# Engineering an antibody Fv against dUTP diphosphatase

The target is dUTP diphosphatase: MLIKFQRISAEAVIPSYAHPGDAGMDVFSTEEALIKAGERKNVRTGVKMEMPEGYAALVWDKSGLAAKDGIKTMAGVIDSGYRGEIVIVLVNLSQKDFEIKKGQKIAQMLIQKVERPEIEEAENLNESKRGEGGFGSTGLF

The starting Fv, numbered sequentially along each chain: VH: QVQLVQSGAEVKKPGASVKVSCKAFGYISFLYVLHWVRQAPGQGLEWVGWILTGFDMANYAQKFQGRVTMTRDTSISTAYMELSRLRSDDTAVYYCARENIVGLELDIWGQGTMVTVSS VL: DIQMTQSPSSVSASVGDRVTIACRASESVFDFLNWYQQRPGKAPQLLIYAADNLQSGVPSRFSGSGSGTDFTLTINSLQPEDFATYYCQQSYDDLWTFGGGTKLEIK

In silico complex, binder last:
Amino acid sequence: MLIKFQRISAEAVIPSYAHPGDAGMDVFSTEEALIKAGERKNVRTGVKMEMPEGYAALVWDKSGLAAKDGIKTMAGVIDSGYRGEIVIVLVNLSQKDFEIKKGQKIAQMLIQKVERPEIEEAENLNESKRGEGGFGSTGLF
Amino acid sequence: QVQLVQSGAEVKKPGASVKVSCKAFGYISFLYVLHWVRQAPGQGLEWVGWILTGFDMANYAQKFQGRVTMTRDTSISTAYMELSRLRSDDTAVYYCARENIVGLELDIWGQGTMVTVSS
Amino acid sequence: DIQMTQSPSSVSASVGDRVTIACRASESVFDFLNWYQQRPGKAPQLLIYAADNLQSGVPSRFSGSGSGTDFTLTINSLQPEDFATYYCQQSYDDLWTFGGGTKLEIK
């Protein structure tokens, strides 16, 4: 399948996979921004995206930003019909200001096939081999 | 589907405080942003502020700084807006609305809560 | 704060007419501009996000255009249910702001 990106900022960096086998593509800032301690910032990527129907893009933290700098993405599911600029919303959970630089990796994005099942409320669920018996219910004999 | 259901109408005297609730039904992620927007009779929409319900983080319009407090109780999926030192020009319908952070817009609105401030 | 100015403040039109409503930001908000419809006695509803994208379920007679500071909402072939007040709103800055509104009345 094919994912299309359109630049709407001349300096935008097209998302890409850093290494063979990576699950997520890197997403880059197109702007400089300051995120004060305890604030959130809407960081522009300068790109729009098109993907096939039946798919969604899942926005995930860059682990280094989260673990080292206390910068958290607000979780987002980008539907296949969304055509606005991709914006990464970052929250600064640390006690110090954080600077975003132009071209910096600010998130990762996974392309996920999604199902839209019929949903039914049931009074009971079928028993499974695992059941509700807890750990070891799989028969260690 | 997500729904926002607000508390009922309130009548208050000048100088009092009011606390409006907004309860979420349906799927709500742990981290979501809830906005409060008010509308005085015959007037336009006025943004009051937002709260990030996963953390005690809020940001308020400068006009309301020092008089408004936004809080939440995640155990019952409810957010609150408290406005103190009420004046007659605080008479308005107060809405809660969910921010869709993908598009940065208010895609789900509560039904509104009328707050009347009169002597 | 980024000020949002709507014009006109009110407009009278007939069913079937084409109406345009302008919104101007005091500084660039890029494409972070939304449009809402509010029918009398109802909560606002999102019509258009990110300047020119229709919200799901919104009729195709509605369209948005513009970027930066100048934006337009267009309603082609007005229907009776379109007589309402329309608001623009910027979400570029963390301190969100609304335009003053445009009341669309039946002629």

All structures and binding effects described here are computed, and none has been tested by experiment.

## CDR-H1 and CDR-L3

The first design makes the swap H:Y32->H in CDR-H1 (H: and L: mark the heavy and light chains; target residues have no prefix). The starting Fv has no reliable bound model, so the tyrosine's contacts are unknown. With histidine, the Fv is predicted to bind less readily. Its placement remains uncertain, leaving the loss unexplained, and the starting Fv stays as the parent sequence, the best so far.

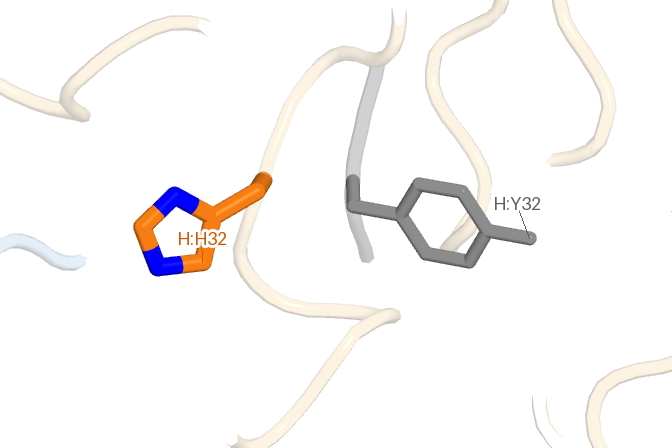
H:Y32->H, with the old side chain gray and the new one orange; target residues, blue in other close-ups, are too distant to appear. These views use one predicted model apiece and draw its polar contacts as dashes; the text goes by what most predictions agree on, which may be fewer bonds.

The swap L:D94->P replaces a CDR-L3 aspartate whose contacts are likewise unknown. The predicted effect is favorable, and proline joins the parent sequence. The complex can now be modeled, although L:P94 makes no consistent target contact. Proline restricts the backbone, so it may help by shaping the loop.

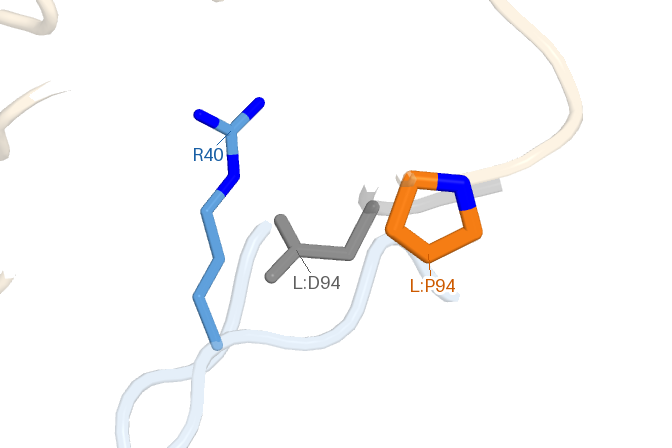
L:D94->P, shown with target R40.

## The surface around target M74, Y82 and R44

In CDR-H2, H:L52->K replaces a leucine that rests against target M74 and V91. This variant is predicted to be a far weaker binder than the parent sequence and is discarded. No dependable binding arrangement emerges, probably because burying a charge against two nonpolar side chains is costly.

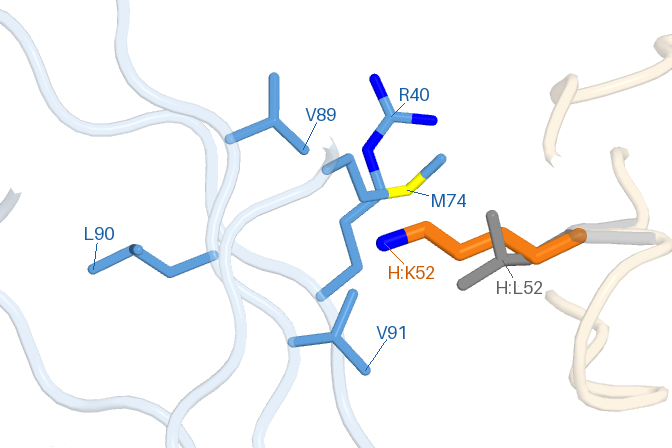
H:L52->K laid onto the parent sequence's pose, near target M74, V89 and V91.

The framework swap L:Y49->D removes a tyrosine that lies against target Y82. Predicted affinity falls sharply, so tyrosine stays. The variant cannot be placed reliably on the target. A short, charged aspartate is presumably a poor substitute for the broad contact between two aromatic residues.

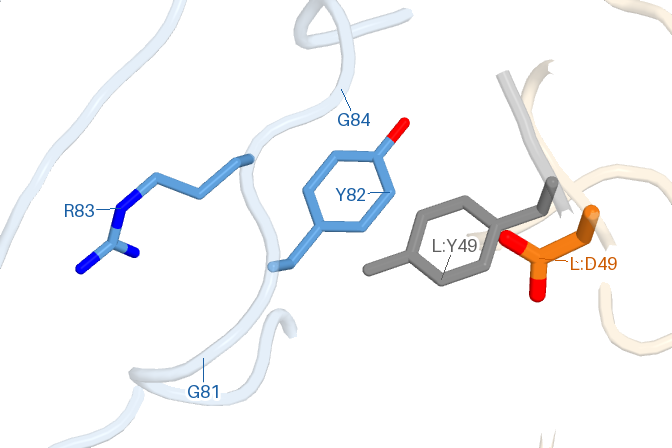
L:Y49->D beside target G81, Y82, R83 and G84.

In CDR-L1, L:F30->Y adds a hydroxyl to a ring that contacts target R44. Introduced into the parent sequence, it produces essentially no change in predicted binding and is not retained. Tyrosine also meets R44, suggesting that the ring supplies the contact and the hydroxyl adds little.

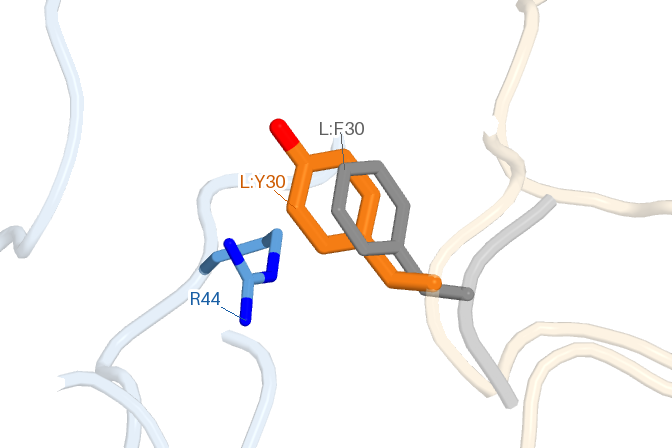
L:F30->Y beside target R44.

## The CDR-H2 and CDR-H3 contacts

The swap H:F55->K changes a CDR-H2 phenylalanine that leans on target L93. The Fv is now expected to bind much less readily, and phenylalanine is kept. The model finds no convincing complex. As at H:L52, a charged side chain probably suits the hydrophobic partner poorly.

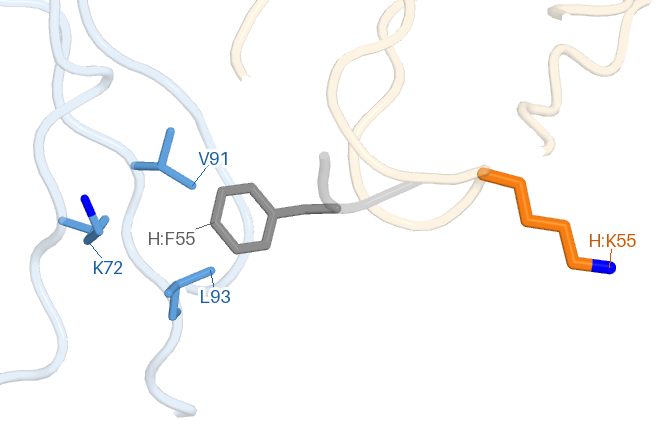
H:F55->K laid onto the parent sequence's pose, near target K72, V91 and L93.

In CDR-H3, H:E99->Q alters a glutamate that forms a salt bridge with target R40. The computed effect is strongly unfavorable, and the swap is dropped. The variant has no well-defined bound position. Because glutamine is similar in size but neutral, the negative charge is the likely requirement.

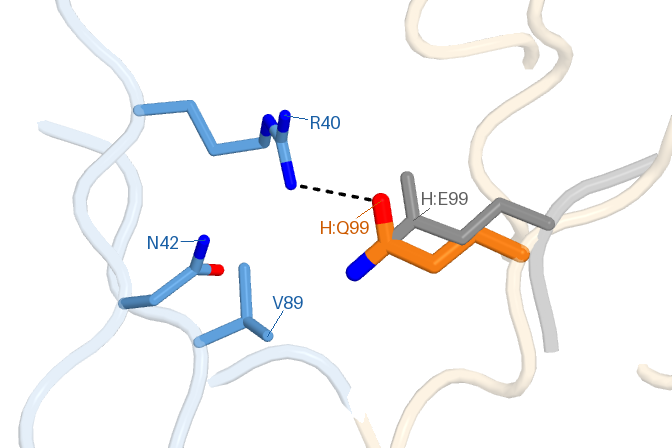
H:E99->Q with target R40, N42 and V89.

The next design combines H:M57->N/H:V102->I. The CDR-H2 methionine touches target G38, E39 and V91, while the CDR-H3 valine fits against G76, I78 and Y82 and makes a backbone hydrogen bond to Y82. The variant is predicted to bind far more weakly than the parent sequence, so neither swap is kept. Its contacts cannot be assigned with confidence. Asparagine may sacrifice nonpolar contact, or isoleucine may crowd a snug site, but this design cannot separate the two effects.

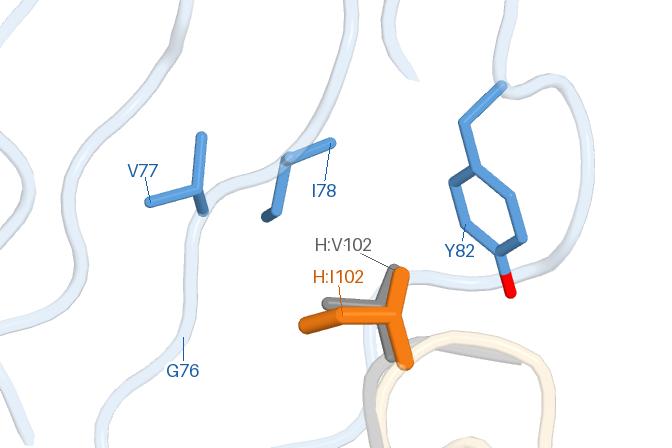
H:V102->I, one of the paired swaps, with target G76, V77, I78 and Y82.

## The light-chain loops and neighboring CDR-H3

In CDR-L2, L:N53->L replaces an asparagine that only grazes target R83 and G84. Predicted affinity increases, and leucine is carried forward. It brushes Y82 and G84, while elsewhere L:Y92 gains a hydrogen bond to target E31. With so little direct contact, the benefit may come from a small adjustment in how the Fv sits.

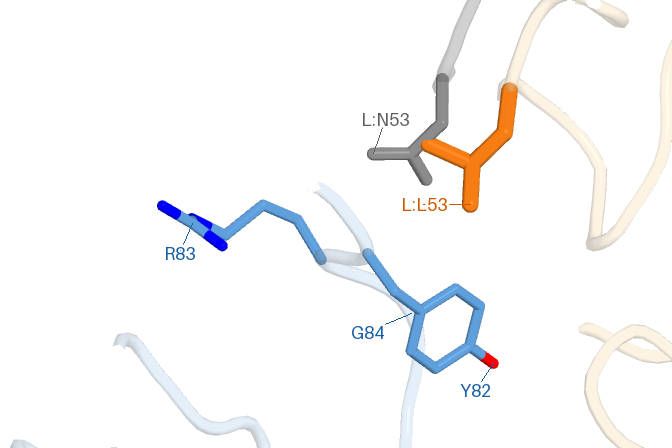
L:N53->L near target Y82, R83 and G84.

The swap L:F30->R returns to the ring lying on target R44. In the parent sequence it produces a large predicted loss of binding and is set aside. No trustworthy bound model results. Repulsion between the two arginines is a plausible cause, consistent with the tolerance for neutral, aromatic tyrosine.

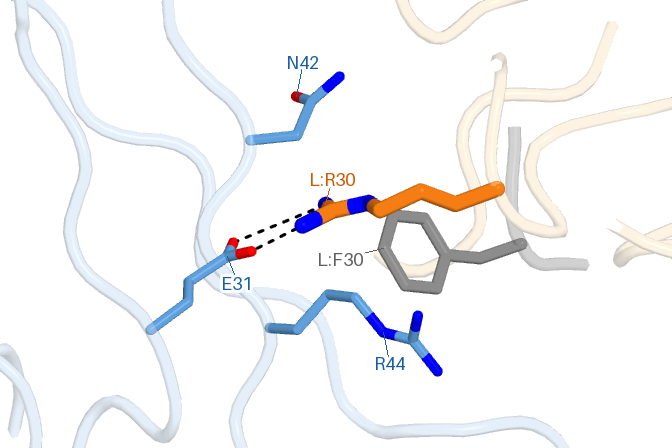
L:F30->R with target E31, N42 and R44.

In CDR-L3, L:W96->F shrinks an aromatic residue that has no persistent target contact. The Fv is now predicted to bind much more readily, and the swap enters the parent sequence. Phenylalanine makes no persistent contact either, so direct interactions do not explain the gain. The smaller ring may let neighboring loops settle more favorably.

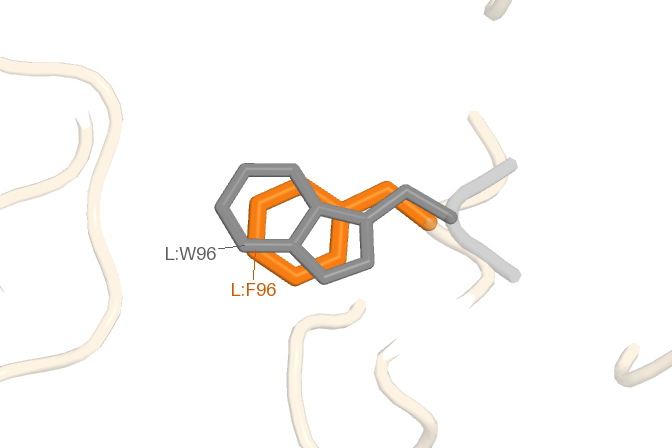
L:W96->F, with no target residue near enough to be drawn.

The swap L:P94->D restores the original aspartate at a position where proline now touches target R40. The modeled effect is strongly unfavorable, so proline remains. Aspartate contacts R40 and even forms a salt bridge with it, while H:V102 loses its backbone hydrogen bond to target Y82. Both comparisons at this position favor proline, suggesting that loop shape matters more than the extra charge pair.

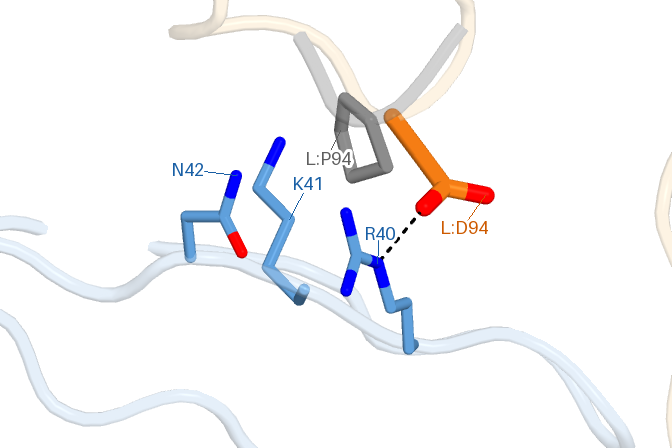
L:P94->D beside target R40, K41 and N42.

The swap L:F30->Y is tried again, now alongside L:L53 and L:F96, with phenylalanine still against target R44. In predicted binding, the variant is about equal to the parent sequence, which stays unchanged. Tyrosine again preserves the R44 contact, and its hydroxyl brings no apparent advantage.

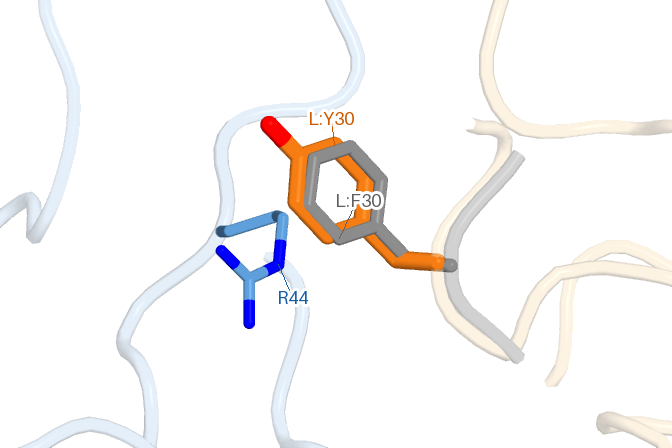
L:F30->Y in the updated parent sequence, with target R44.

Another design pairs H:G103->K/L:F32->L. The CDR-H3 glycine only skims target Y82, whereas the CDR-L1 phenylalanine contacts R44, E85 and V87. Computed affinity increases, and both swaps are adopted. Lysine now lies against Y82, leucine keeps only the V87 contact, and H:V102 loses its backbone hydrogen bond to Y82, which therefore appears dispensable here. Lysine's long aliphatic stem may offer the ring a surface that glycine lacks, but neither swap can be credited alone.

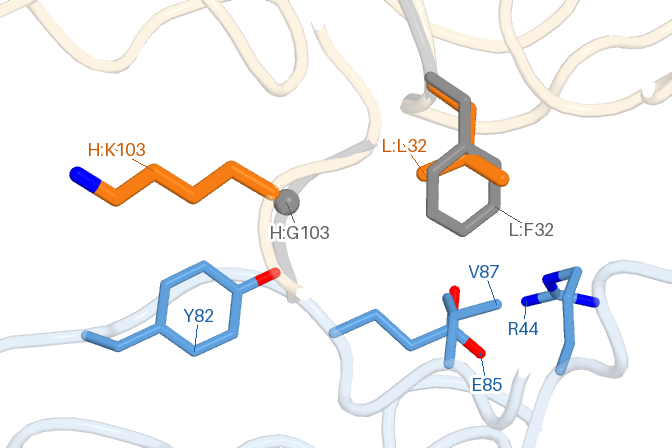
H:G103->K/L:F32->L with target R44, Y82, E85 and V87.

## The interface as a whole

The best design carries H:G103->K/L:F32->L/L:N53->L/L:D94->P/L:W96->F. It has a confidently modeled interface and is predicted to bind far better than the starting Fv.

Its sequence is: VH: QVQLVQSGAEVKKPGASVKVSCKAFGYISFLYVLHWVRQAPGQGLEWVGWILTGFDMANYAQKFQGRVTMTRDTSISTAYMELSRLRSDDTAVYYCARENIVKLELDIWGQGTMVTVSS VL: DIQMTQSPSSVSASVGDRVTIACRASESVFDLLNWYQQRPGKAPQLLIYAADLLQSGVPSRFSGSGSGTDFTLTINSLQPEDFATYYCQQSYDPLFTFGGGTKLEIK

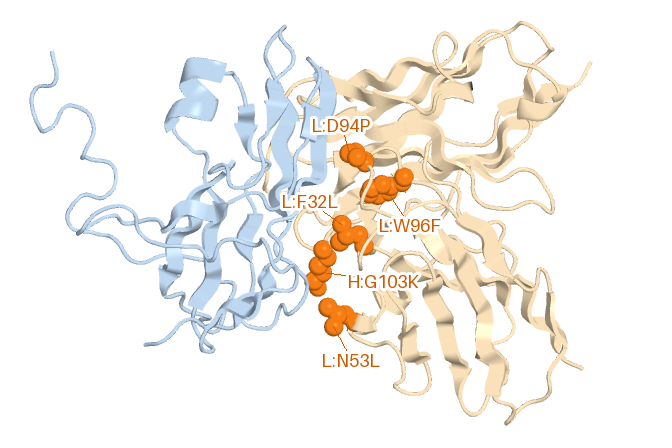
The final complex, with the target pale blue, the Fv pale orange and the side chains that differ from the start as orange spheres.

The predictions favor nonpolar side chains over target M74, V89, V91 and L93, supplied by H:L31, H:L52, H:F55, H:M57 and H:I101. Around target Y82, they favor aromatic L:Y49, accompanied by H:V102 and H:K103. Two leucines, H:L104 and L:L32, cover target V87.

The target's arginines take different partners. R40 pairs with acidic H:E99 and is flanked by H:W50 and L:P94, whereas R44 suits a neutral ring, either phenylalanine or tyrosine, at L:30. Modeled hydrogen bonds link H:N59 to target G38, L:S91 to N42 and L:Y92 to E31, although no swap tests them directly.

Positions with little direct contact also matter: the predictions prefer leucine at L:53, proline at L:94 and phenylalanine at L:96. They argue against lysine at H:52 or H:55, aspartate at L:49 or L:94, arginine at L:30, neutralizing H:E99, and the combination H:M57->N/H:V102->I.